# Mutational analysis of a minibinder against a Rickettsia RelE/ParE family toxin

The target was a RelE/ParE family toxin of a type II toxin-antitoxin system from an unclassified Rickettsia; the sequence used may represent one domain.

Target sequence: MVYKTKWEDKADADLSNISPDIALKIYNKVENYLTSMPQKLGKPLIGKYKGLYRYRYGDYRILYEIDLENNLLIINKIGHRSNIY

The site was largely helical, comprising target D9, D12, L15, S16, N17, P20, D21, A23, L24, Y27, N28 and N32, together with loop residues I18 and S19 and strand residue W7.

Starting binder, 66 residues: SRREARRKLDEFIRNSNRLQAEYRRSDDGGRRAVAERAAEFGFEPNPAGILRVDARRLMRYAREAQ

All structures and binding effects described here were model predictions, and experiments might show otherwise. Each candidate was made from the running best and compared with it.

## Candidate 1: L9→F

The binder mutation L9→F underperformed the starting design in silico. It enlarged a hydrophobic side chain in helix 1, but neither design could be placed reliably on the target, so contacts offered no explanation.

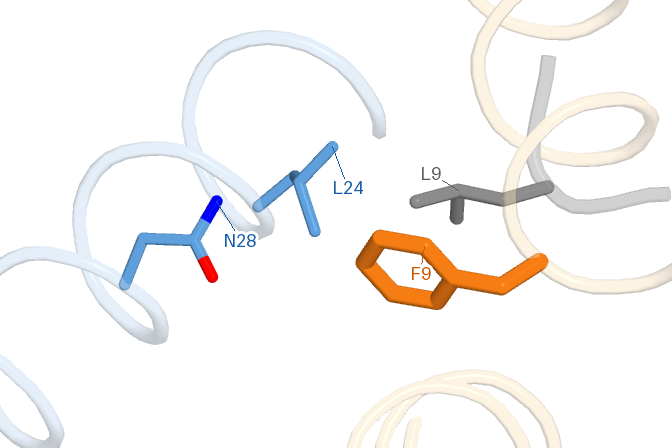
Binder L9→F near target L24 and N28, with the old side chain in gray, the new one in orange and target residues in blue. Dashes in these pictures mark polar contacts in a single prediction; the text goes by what most predictions agree on, which may be fewer bonds.

## Candidate 2: N17→H, M59→L

N17→H in binder helix 1 with M59→L in helix 3 was disfavored by the calculation. The binding mode remained undefined, and the two effects could not be separated.

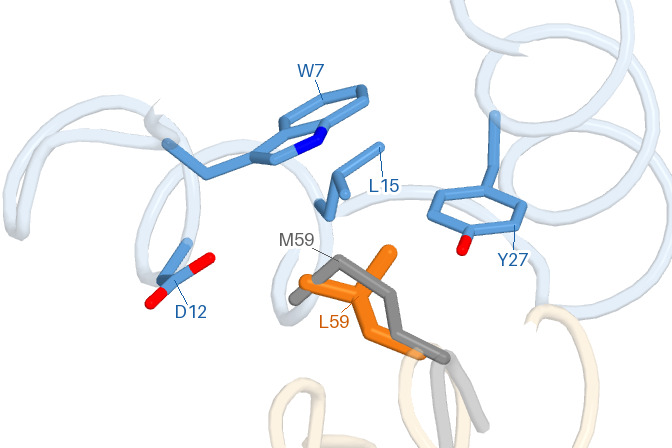
Binder M59→L with target W7, D12, L15 and Y27.

## Candidate 3: N17→D, R52→E, R63→H

The predicted effect of binder N17→D, R52→E and R63→H was negative. These changes in helix 1, strand 2 and helix 3 made the binder more acidic, but without a reliable complex no particular repulsion could be identified.

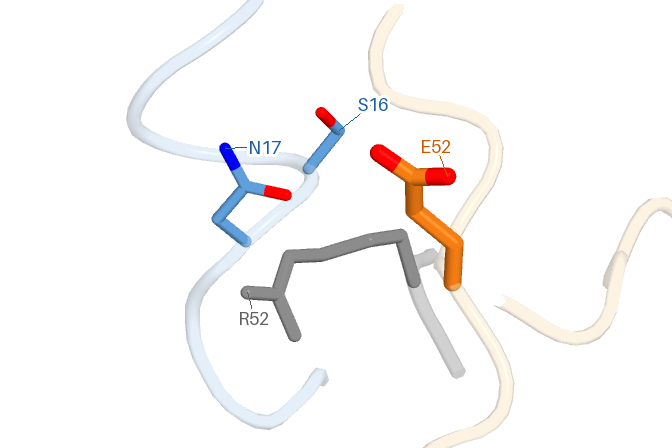
Binder R52→E beside target S16 and N17.

## Candidate 4: R52→V, R63→F

Predicted affinity was lower with R52→V and R63→F. Exchanging these two binder arginines for hydrophobic residues left the placement on the target uncertain.

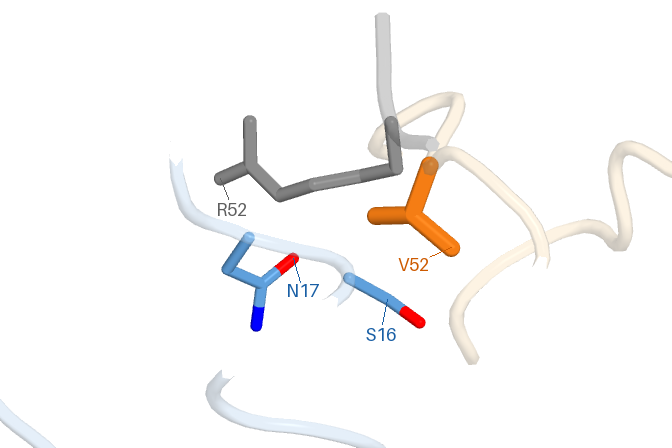
Binder R52→V beside target S16 and N17.

## Candidate 5: S1→D, V53→Y, M59→L

S1→D, V53→Y and M59→L were predicted to be tolerated, without benefit. The two loop mutations and the helix 3 mutation produced no settled binding mode and were not retained.

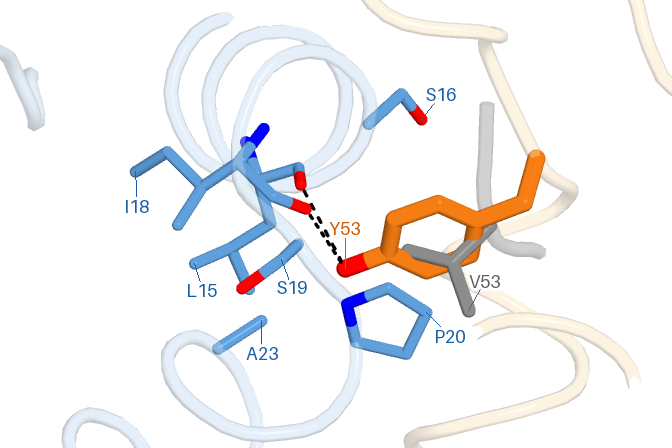
Binder V53→Y among target L15, S16, I18 and P20.

## Candidate 6: N17→S, V53→Q, R63→L

The binder carrying N17→S, V53→Q and R63→L underperformed in silico. Its orientation on the target was again unresolved, and the starting design remained the running best.

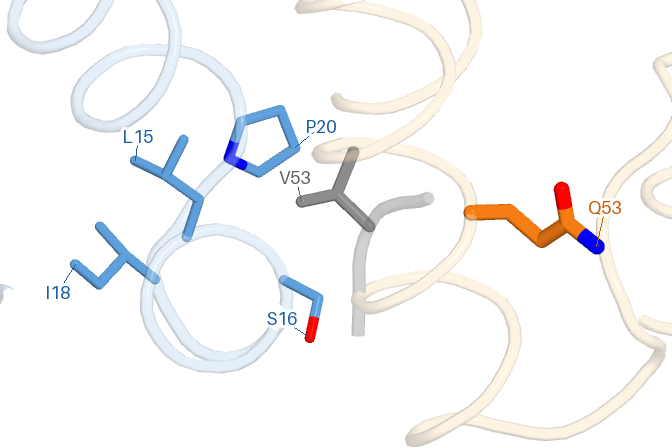
Binder V53→Q with target L15, S16, I18 and P20.

## Candidate 7: S16→W, N46→S

Binder S16→W with N46→S was strongly favored by the calculation and became the running best. A defined complex emerged, in which the new tryptophan in helix 1 lay against target S19 and P20, while binder S46 in strand 1 made no persistent contact. An indole offers a broad surface to a proline ring and plausibly helped anchor the binder, although neither mutation was tested alone.

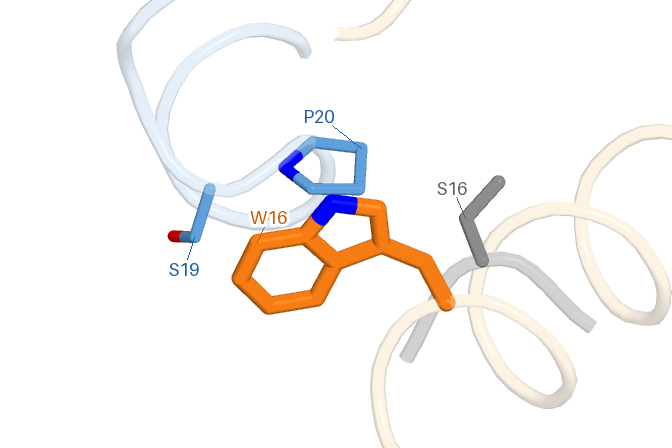
Binder S16→W with target S19 and P20.

## Candidate 8: W16→Y, V53→Y, M59→L

W16→Y, V53→Y and M59→L left predicted affinity essentially unchanged and were not adopted. In the binder loop, Y53 gained hydrogen bonds to the backbone of target L15 and I18 but lost the main-chain pairing with target S16. Binder Y16 kept target P20 but not S19, binder L59 exchanged target W7 for L15, and binder L58 left target A23. Gains and losses may have cancelled.

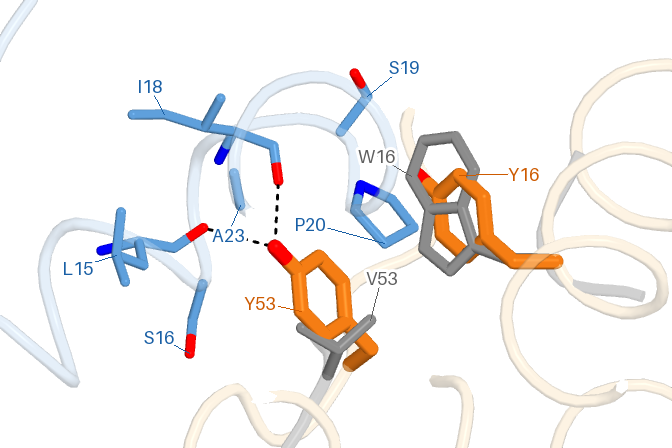
Binder V53→Y and W16→Y with target L15, S16, I18, S19 and P20.

## Candidate 9: A55→E, Q66→T

A55→E with Q66→T was predicted to be severely damaging. Binder A55 in helix 3 had rested against target D12 and hydrogen-bonded through its backbone to target S16, while the terminal binder Q66 had bonded to target N28. The mutant could no longer be placed reliably. Crowding and repulsion between glutamate and target D12 were plausible causes, though shortening residue 66 may have contributed.

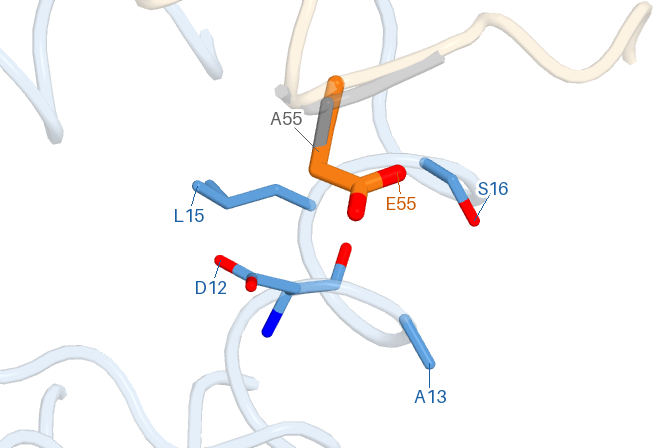
Binder A55→E with target D12, A13, L15 and S16.

## Candidate 10: A55→R

A55→R alone gave much lower predicted affinity. The arginine formed a salt bridge with target D12 and touched L15, but the backbone hydrogen bond to target S16 disappeared. Binder V53, L58 and M59 also lost their packing against target S16, A23 and W7, respectively. A long side chain here probably disturbed the surrounding fit, at a cost that complementary charge could not repay.

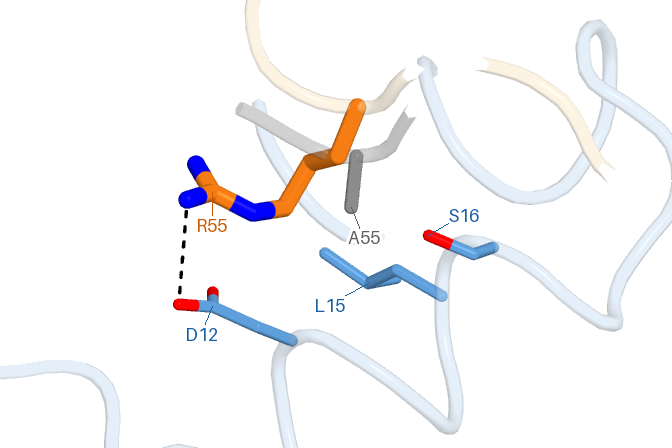
Binder A55→R with target D12, L15 and S16.

## Candidate 11: L9→V, I50→A, L58→V

The calculation strongly disfavored L9→V, I50→A and L58→V. Binder residue 9 now only grazed target L24, residue 50 in strand 2 lost target I18, and residue 58 in helix 3 shifted from target P20 and A23 to A23 and L24. Binder V53 also lost its packing and main-chain pairing with target S16. Shortening three hydrophobic side chains together probably left the interface underfilled.

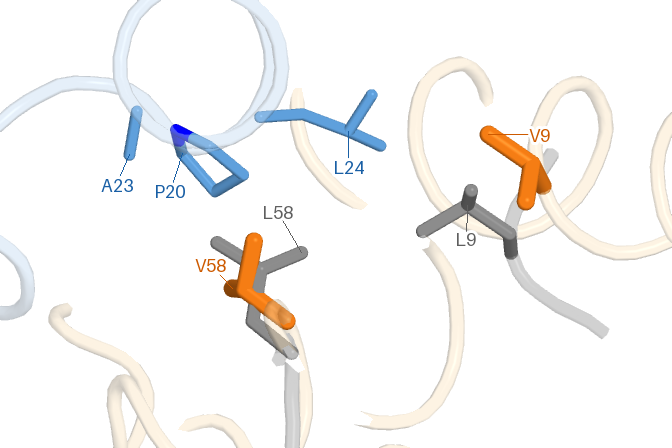
Binder L58→V and L9→V with target P20, A23 and L24.

## Candidate 12: S46→N, L51→F, V53→F

The combination of S46→N, L51→F and V53→F outperformed the running best in silico and replaced it. Binder F53 added target L15 to its contacts with S16 and P20 and preserved the main-chain pairing. Binder F12 gained target P20, and binder A55 now rested against target S16 instead of hydrogen-bonding to it.

Binder N46 and F51 only brushed target N17 and S16, respectively, so fuller packing at position 53 was a plausible, though not isolated, explanation. The complex also survived reversal of the mutation at position 46, suggesting that binder W16 had driven the earlier gain.

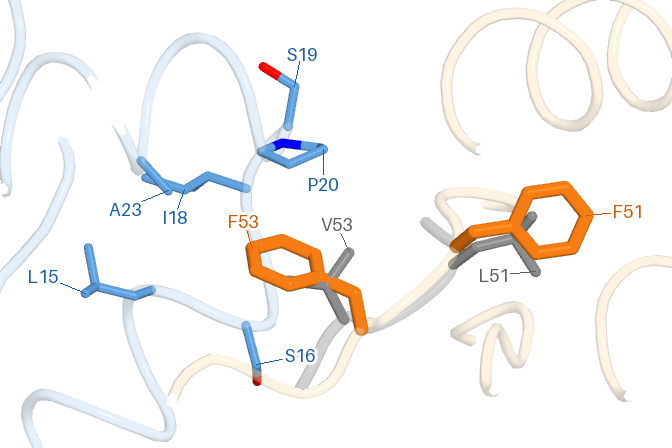
Binder V53→F and L51→F with target L15, S16, P20 and neighboring residues.

## Candidate 13: D27→R

The predicted effect of D27→R was neutral, and it was not kept. Neither residue at this binder loop position engaged the target consistently, which probably explained why reversing the charge mattered little.

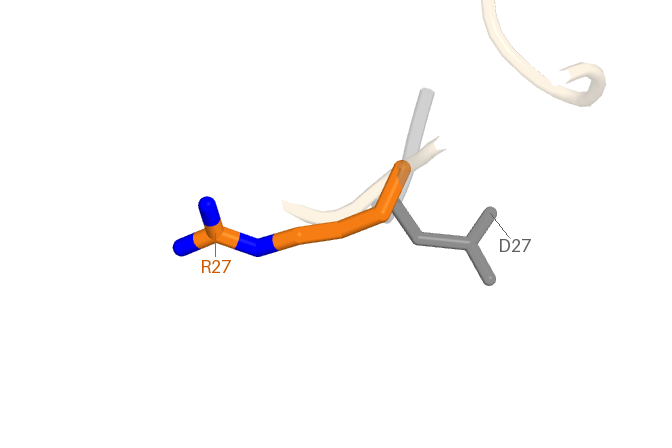
Binder D27→R, with no target residue near enough to be drawn.

## Candidate 14: A55→S, R63→V

A55→S with R63→V lowered predicted affinity. Binder S55 hydrogen-bonded to the backbone of target D12, and binder V63 met target Y27 more fully than arginine had. However, binder M59 moved from target W7 toward A23 and L24, while binder L58 and A62 lost target A23 and Y27, respectively. The rearranged packing of helix 3 may have outweighed the new contacts.

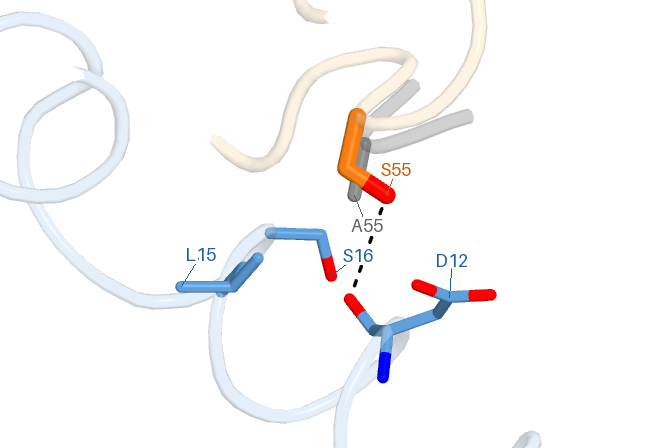
Binder A55→S with target D12, L15 and S16.

## Candidate 15: F51→W, L58→Y, R63→K

F51→W, L58→Y and R63→K had a large negative predicted effect, and no dependable binding mode remained. Binder L58 had sat against target P20 and A23, whereas binder F51 and R63 had made only marginal contacts. Tyrosine may have been too bulky at position 58, but the three mutations were not separated.

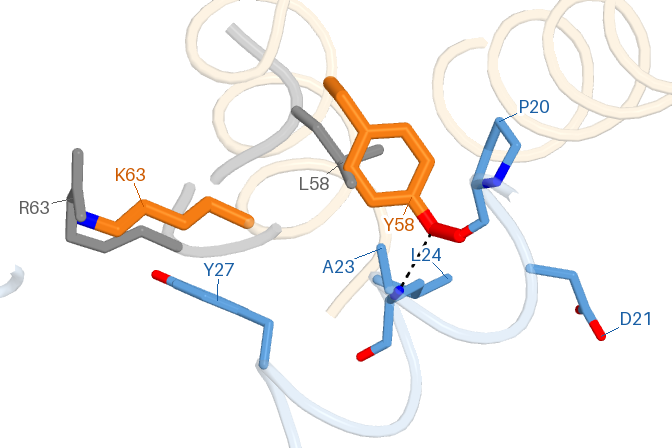
Binder L58→Y and R63→K with target P20, D21, A23, L24 and Y27.

## Candidate 16: F12→L

F12→L was predicted to be advantageous and was carried forward. In binder helix 1, leucine touched target P20 as phenylalanine had. The differences lay elsewhere: binder F53 gained target A23, binder A55 gained target L15, and binder L58 moved from target A23 to L24. The smaller side chain may have let the loop and helix 3 settle more snugly.

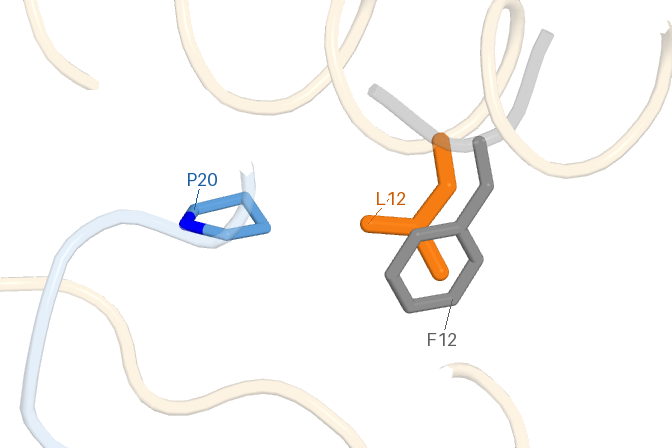
Binder F12→L beside target P20.

## Candidate 17: W16→Y, I50→N, F53→Y

With W16→Y, I50→N and F53→Y, predicted affinity was about the same, and the running best stood. Binder Y16 preserved contact with target S19 and P20. Binder N50 hydrogen-bonded to the target backbone at N17, and binder Y53 did so at L15 and I18. Several packing contacts were lost, including those of binder residue 53 with target L15 and A23. The new bonds may only have offset these losses and the cost of burying polar groups.

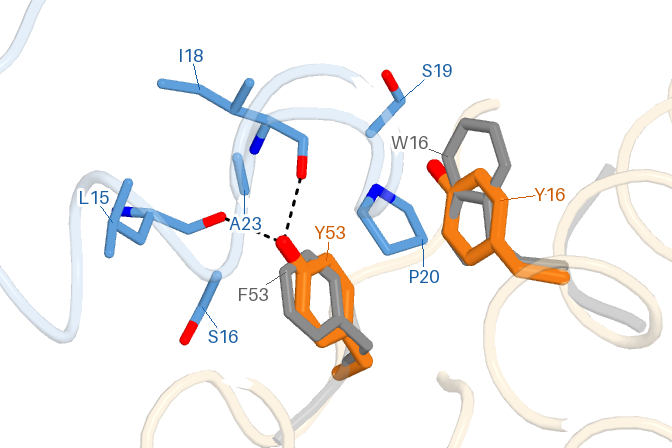
Binder F53→Y and W16→Y with target L15, S16, I18, S19 and P20.

## Final design: F12→L, S16→W, L51→F, V53→F

Candidate 16 was the best design overall. It far outperformed the starting design in silico and had a confidently predicted interface.

Final sequence: SRREARRKLDELIRNWNRLQAEYRRSDDGGRRAVAERAAEFGFEPNPAGIFRFDARRLMRYAREAQ

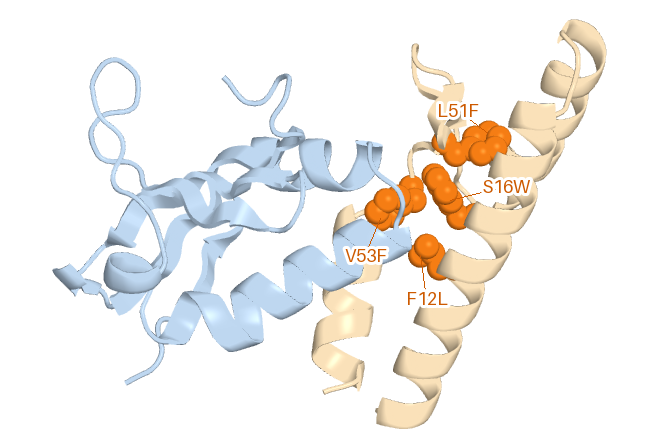
The final complex, with the target in pale blue, the binder in pale orange and side chains that differ from the start as orange spheres.

## What the target asked of a binder

The predictions favored a hydrophobic cluster around target P20, formed by binder L12, I13, W16, F53 and L58. Position 16 suited a large aromatic residue, whereas leucine was preferred to phenylalanine at position 12. Position 53 suited an aromatic ring, with its main chain paired to target S16. Tyrosines at 16 and 53 were tolerated in combinations but brought no net gain.

Along binder helix 3, the calculation favored a small alanine at 55 against target D12, L15 and S16, with binder M59 reaching target W7, L15 and Y27. Binder L9 and L58 covered target L24, and binder A62 met target Y27. Polar contacts completed the modelled interface, although none was tested alone: binder R56 formed salt bridges with target D9 and D12, and binder N46, R52 and Q66 hydrogen-bonded to target N17, S16 and N28, respectively.

The predictions argued against enlarging binder A55 or trimming several hydrophobic contacts at once, and both combinations that replaced binder L58 fared much worse. Added hydrogen bonds or salt bridges brought no predicted advantage when the surrounding packing was lost.